The target was the GIY-YIG domain of UvrABC system protein C from Thermosipho africanus: EKPGVYIFKNGSEYIYIGKAKNLKRRLNSHFSLKEEKSRLIVEESNSLEVIIVKNEKEALLLEATLIFKHKPKYNI

The starting binder was a nanobody (VHH): EVQLVESGGGVVQPGGSLRLSCAASGFTYDPYIDHWYRQAAGIERELIAAIFILGDTSYVDSVKGRFTISRDNSENTMYLQMNSLRAEDTGLYYCARLNIVPPGSSRPNFKIWGQGTLVTVSS

Here is the predicted structure of the unmutated complex.
Amino acid sequence: EKPGVYIFKNGSEYIYIGKAKNLKRRLNSHFSLKEEKSRLIVEESNSLEVIIVKNEKEALLLEATLIFKHKPKYNI
Amino acid sequence: EVQLVESGGGVVQPGGSLRLSCAASGFTYDPYIDHWYRQAAGIERELIAAIFILGDTSYVDSVKGRFTISRDNSENTMYLQMNSLRAEDTGLYYCARLNIVPPGSSRPNFKIWGQGTLVTVSS
């Protein structure tokens, strides 16, 4: 059970960035293909990176920083 | 390095069934998400099913209830059971694996594709 941030990318393009209290659980069940946004994130991405952090507070701060910096396609 | 090889495609009548296999060679250290895509002539490749890191599955509406993705870890093989096949299911079927890695990893961090197996549903 590891908190962190997950990053979907297509080459240099940032597709979606999210955070989780439990990375394995979030990445196992979060992305239903029935939802158009979730399907597009999985379909358009060719890489998935995770950054493990100390706790959920750090995950929240890192997520916010990365979303602001990169403005991923499917984050709002 | 992991390689993916699809098999099991062929010609089948409408309403019929096929089971596709995707054999992985090599060892994967990282968690991964496995997928099936299909591509009809003149159309972009589309994602149709996924099996996630702990075994949950998801499908697009066009195949839900007819197709089942599964994985046999002892054989390092993923399957797509296709039932109630229709003419519009005709196409090349690809398996793919998306590894989950830390940033800057020297291990492969991009989606790995098979070569495809042809499914033809004809009356």

The site on the target combined an exposed strand, from Asn46 to Ile51, with neighbouring helices. One helix carried Lys24, Leu27 and Asn28, another carried Val42 and Glu43, and the loop between them presented Phe31 and Leu33. In the starting design, the binder's CDR3 ran along the strand, its CDR2 lay over Asn28 and the loop, and its framework Leu47 rested against target Leu33, Val42 and Glu43.

Residues are numbered sequentially along each chain, not by an antibody scheme. All structures and effects on binding described here came from computation, not from experiment.

## Step 1: P102R

The CDR3 replacement P102R was predicted to be harmless but no improvement, so the starting design remained the running best. The binder's proline had only grazed target Val50. Arginine reached target Ile52, but also brought its positive charge near target Lys2. The added packing and the repulsion may have cancelled, or this position may simply have mattered little.

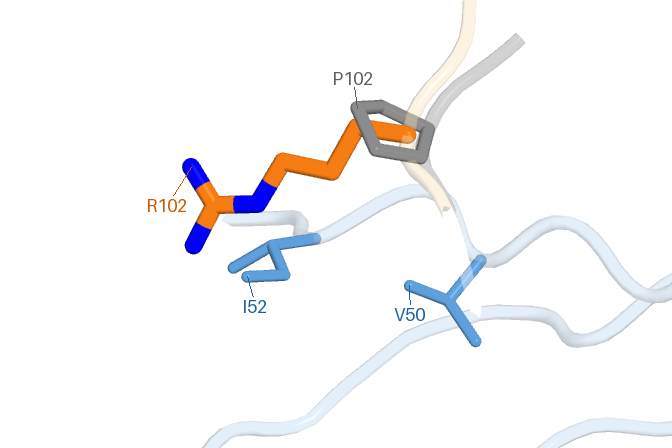
P102R, with the old side chain in gray, the new one in orange, and target Val50 and Ile52 in blue. Here and below, any dashes link polar atoms that lie close in one sampled model; some don't hold up in repeat predictions, and the text doesn't count them.

## Step 2: K111W

With K111W in CDR3, predicted affinity fell sharply, and lysine stayed. Binder Lys111 had hydrogen bonded to the backbone of target Val42 and Ser45, while lying against target Asn46 and pairing with it backbone to backbone. The tryptophan variant could not be placed reliably on the target. A lysine's charged tip suits the carbonyl oxygens exposed at the end of a helix, and a rigid indole probably could not serve them in the same way.

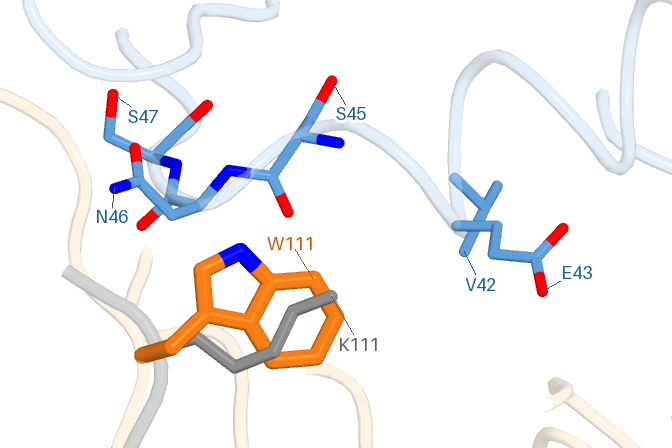
K111W laid onto the earlier design's pose, beside target Val42, Glu43, Ser45, Asn46 and Ser47.

## Step 3: I100M

I100M came out level with the running best in the prediction and was not carried forward. In CDR3, Ile100 had sat in a hydrophobic patch formed by target Leu27, Leu48 and Val50. Methionine kept the contacts with Leu48 and Val50 but gave up Leu27. A flexible nonpolar side chain of similar size apparently covered the patch well enough.

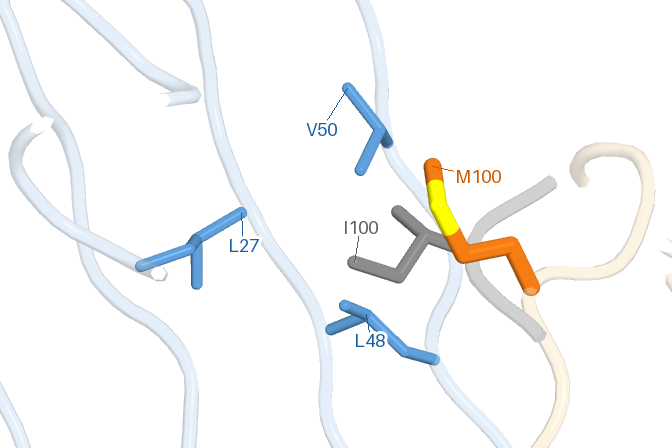
I100M among target Leu27, Leu48 and Val50.

## Step 4: V101M

The V101M variant was predicted to bind more weakly and was set aside. Binder Val101 had joined CDR3 to the target strand through main-chain hydrogen bonds with Leu48 and Val50. With methionine, the modelled arrangement was too uncertain to read contacts from. Valine branches at its beta carbon and favors an extended backbone, so it may have held this segment in a shape suited to pairing.

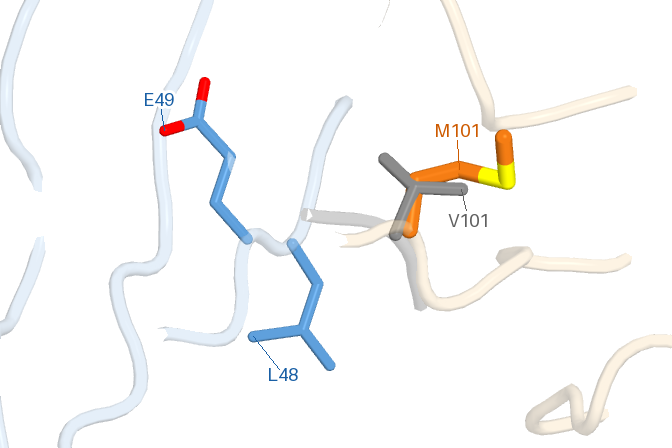
V101M next to target Leu48 and Glu49.

## Step 5: L98N

L98N was predicted to destabilize the complex severely, leaving the running best unchanged. Leu98, near the start of CDR3, had rested against target Asn46, Ser47 and Leu48, and no dependable binding geometry emerged for the variant. Asparagine is shorter in its nonpolar reach and needs hydrogen-bond partners when buried, which probably made it a poor substitute against this stretch of strand.

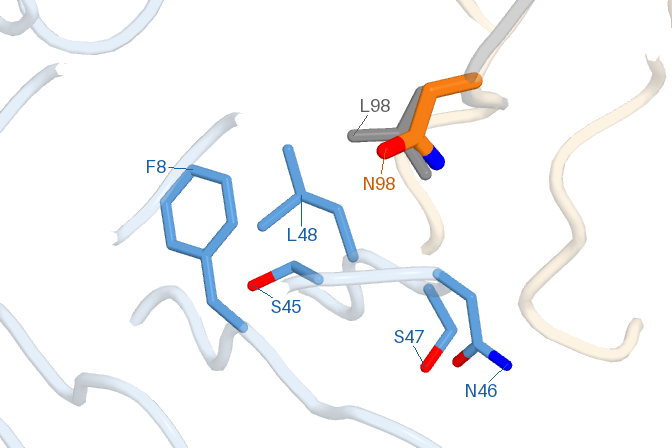
L98N superimposed on the earlier design's pose, with target Phe8 and Ser45 through Leu48.

## Step 6: K111S

K111S came out far behind in the prediction and was dropped. The variant had no trustworthy placement, and serine was presumably too short to reach the backbone of target Val42 and Ser45 as lysine had. Since a small polar residue fared as poorly as tryptophan, crowding alone seemed an unlikely explanation. The position appeared to need lysine's length, its charge, or both.

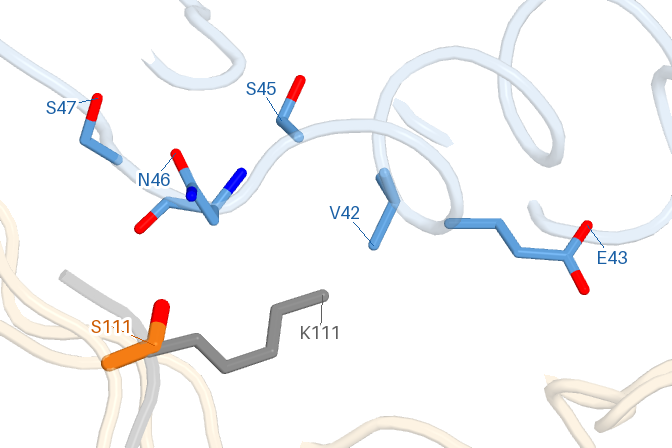
K111S laid onto the earlier design's pose, near target Val42, Ser45 and Asn46.

## Step 7: S58Y

In CDR2, S58Y was predicted to be very harmful, and serine was retained. Binder Ser58 had tucked against target Leu33 and hydrogen bonded to its backbone. The tyrosine variant yielded no convincing model of the complex. Both residues carry a hydroxyl, but tyrosine holds it at the far end of a ring, so it probably overshot the bond and crowded the target loop.

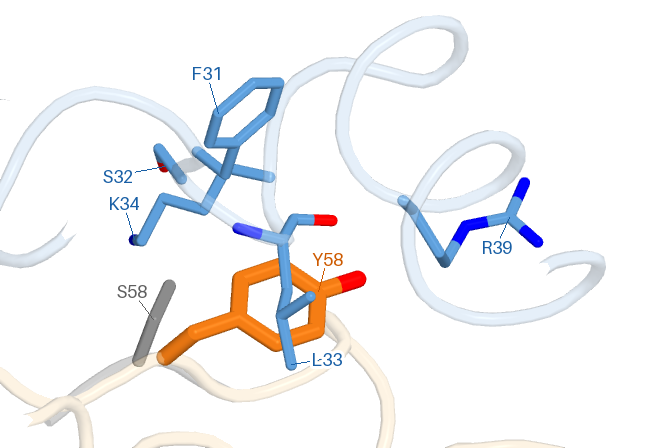
S58Y placed on the earlier design's pose, with target Phe31 through Lys34 and Arg39.

## Step 8: P102L

Predicted affinity hardly moved with P102L, so proline stayed. Where proline had only brushed target Val50, leucine packed against both Val50 and Ile52. Nearby, binder Asn109 gained a hydrogen bond to target Glu49, while binder Pro103 lost its contact with that residue. As with arginine at position 102, new contacts did not amount to a predicted gain.

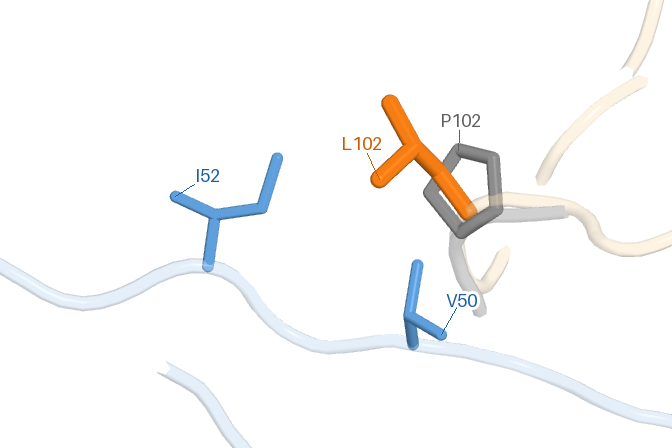
P102L alongside target Val50 and Ile52.

## Step 9: V101W

V101W came out behind the running best in the prediction and was not kept. The main-chain hydrogen bonds to target Leu48 and Val50 survived, but the surrounding contacts shifted. Binder Leu98 now touched target Phe8, binder Asn109 touched target Ser47, and binder Pro103 lost target Glu49. These changes did not clearly explain the loss. Together with the methionine result, it suggested that a compact, beta-branched residue suited position 101 better than a larger one.

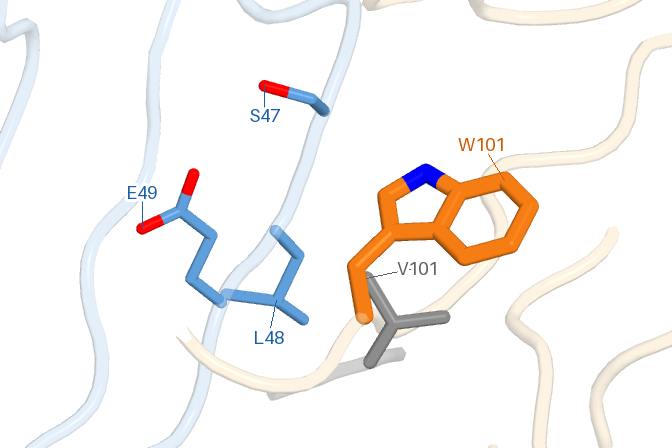
V101W beside target Ser47, Leu48 and Glu49.

## Step 10: D56A

The CDR2 replacement D56A made no appreciable difference to predicted binding, and the running best stood. Binder Asp56 had both touched and hydrogen bonded to target Asn28. Alanine still lay against that residue and bonded to it through the backbone. The carboxylate seemed dispensable, perhaps because binder Leu54 and Gly55 also held Asn28 through backbone hydrogen bonds.

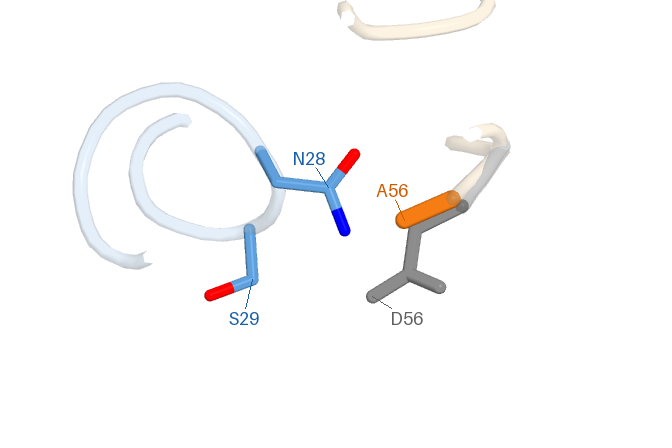
D56A near target Asn28 and Ser29.

## Step 11: F110P

F110P was predicted to be neutral and was not adopted. In CDR3, Phe110 had made only glancing contact with target Asn46 and Ser47, and proline kept a faint touch on Asn46. Exchanging a large aromatic ring for a residue that constrains the backbone had little effect, which suggested that the ring contributed little to the interface.

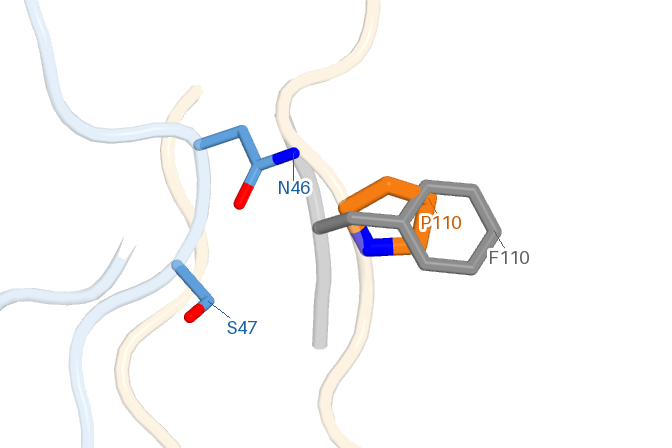
F110P with target Asn46 and Ser47.

## Step 12: L98V

The L98V variant was predicted to bind far more weakly, so leucine remained. No reliable pose was obtained to compare with leucine's packing along target Asn46, Ser47 and Leu48. Valine is nonpolar too, but it is shorter and branches closer to the backbone. Read alongside L98N, this implied that position 98 depended on leucine's reach and shape, and that hydrophobicity alone was not enough.

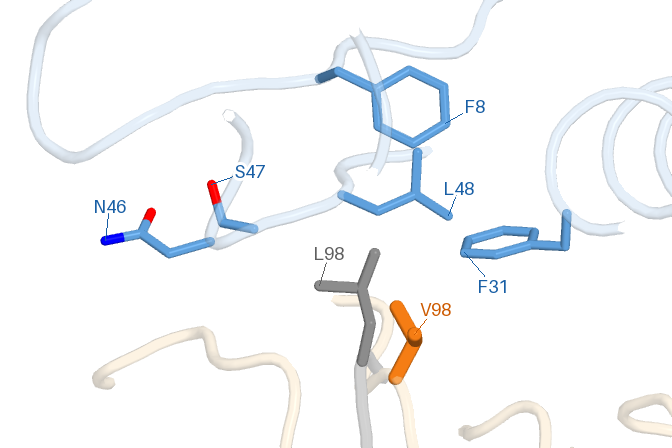
L98V with target Phe8, Phe31, Asn46, Ser47 and Leu48.

## Step 13: F110R

F110R came out ahead in the prediction and became the running best. Arginine only skimmed target Asn46 and lost phenylalanine's light touch on target Ser47, so the contacts did not explain the gain. Proline had removed the ring without benefit, which pointed to something about arginine itself, possibly its charge or its ease in water at the rim of the interface.

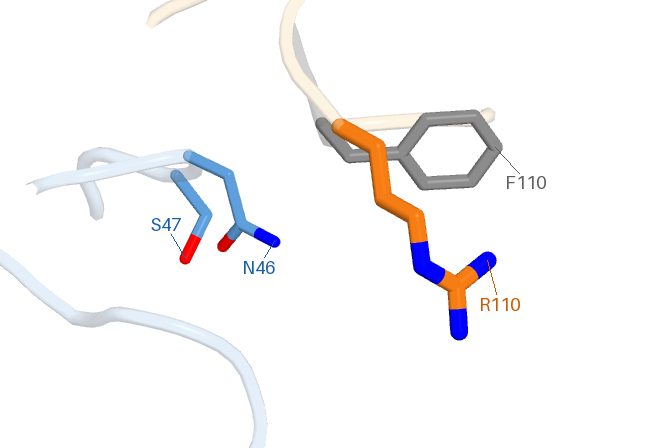
F110R beside target Asn46 and Ser47.

## Step 14: I100W

Added to the design carrying Arg110, I100W was predicted to destabilize the complex greatly and was discarded. Isoleucine had fitted against target Leu27, Leu48 and Val50, whereas the tryptophan variant had no well-defined position on the target. Methionine had been tolerated here, so the likeliest reading was that the patch accepted medium-sized nonpolar side chains but lacked room for an indole.

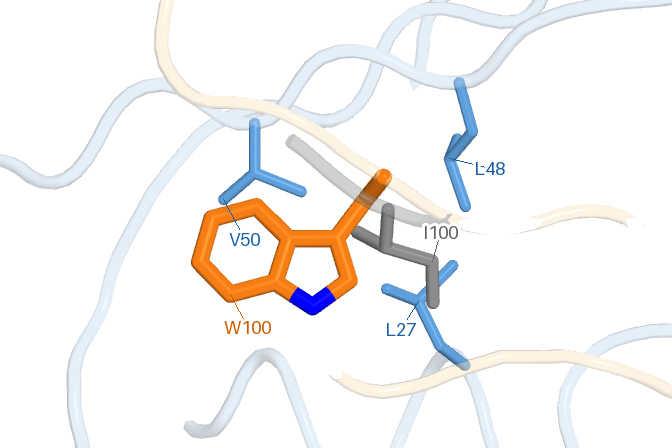
I100W among target Leu27, Leu48 and Val50.

## Step 15: P31D

Predicted affinity rose with P31D in CDR1, and it joined F110R in the running best. Proline had made no consistent contact with the target, while aspartate formed a salt bridge with target Lys24. Packing also appeared elsewhere, between binder His35 and target Val42, binder Ala50 and target Leu33, and binder Leu98 and target Phe8. The charge pair was the most direct explanation, although removing the proline may also have let the binder settle differently.

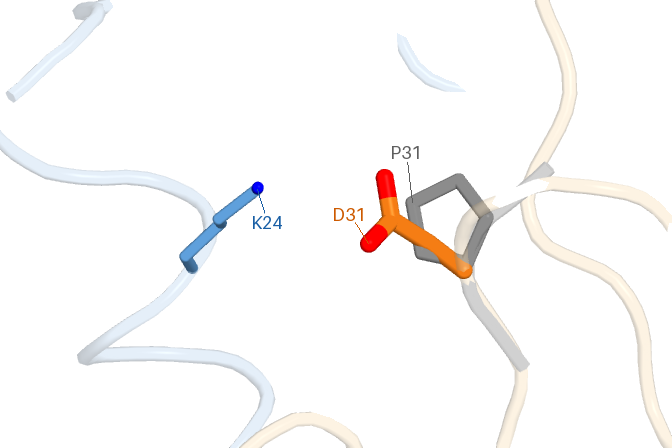
P31D and target Lys24.

## Step 16: P103V

P103V was predicted to be helpful and was carried forward with P31D and F110R. Like proline, valine lay against target Glu49 and Ile51, but it also formed a main-chain hydrogen bond with target Val50. Proline has no backbone NH to donate, whereas valine has one and favors a strand conformation, so the gain plausibly came from extending the pairing between CDR3 and the target. Binder Ile100 lost its packing against target Val50, apparently an affordable cost.

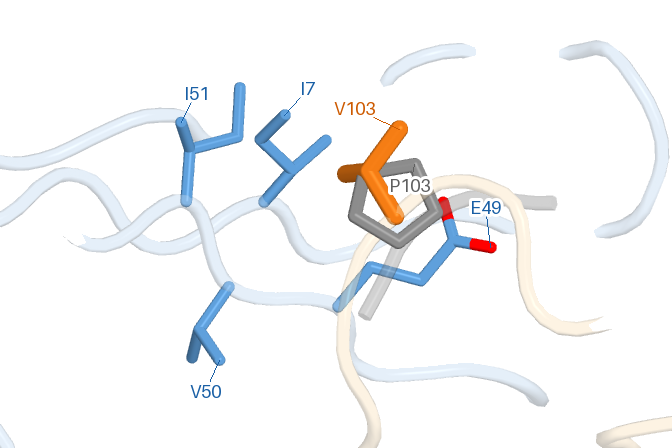
P103V with target Ile7, Glu49, Val50 and Ile51.

## The resulting design

The best design overall combined P31D, P103V and F110R, and came out far ahead of the start in the prediction, with a confidently modelled interface. Its sequence was: EVQLVESGGGVVQPGGSLRLSCAASGFTYDDYIDHWYRQAAGIERELIAAIFILGDTSYVDSVKGRFTISRDNSENTMYLQMNSLRAEDTGLYYCARLNIVPVGSSRPNRKIWGQGTLVTVSS

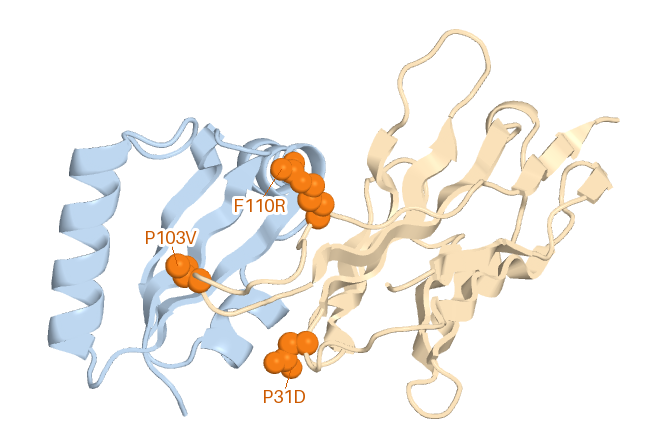
The whole final complex, with the target in pale blue, the binder in pale orange, and the side chains that differ from the start as orange spheres.

## What the target wanted from a binder

The predictions favored a CDR3 that paired with the target strand at Leu48 and Val50, with valine at binder positions 101 and 103. Around that pairing, they favored leucine at binder position 98, a medium-sized nonpolar residue at 100, and lysine at 111 to reach the backbone of target Val42 and Ser45. Outside CDR3, they preferred a small serine at binder position 58 against target Leu33 and an acidic residue at 31 opposite target Lys24. The CDR2 backbone held target Asn28. Binder Leu47, Phe52 and Ile53 added packing, though they were never varied.

Binder positions 56 and 102 tolerated the replacements tried, and arginine was preferred at 110 for reasons the contacts left unclear. The predictions argued against large aromatic residues at binder positions 58, 100, 101 and 111, against methionine at 101, and against exchanging Leu98 or Lys111 for a smaller side chain.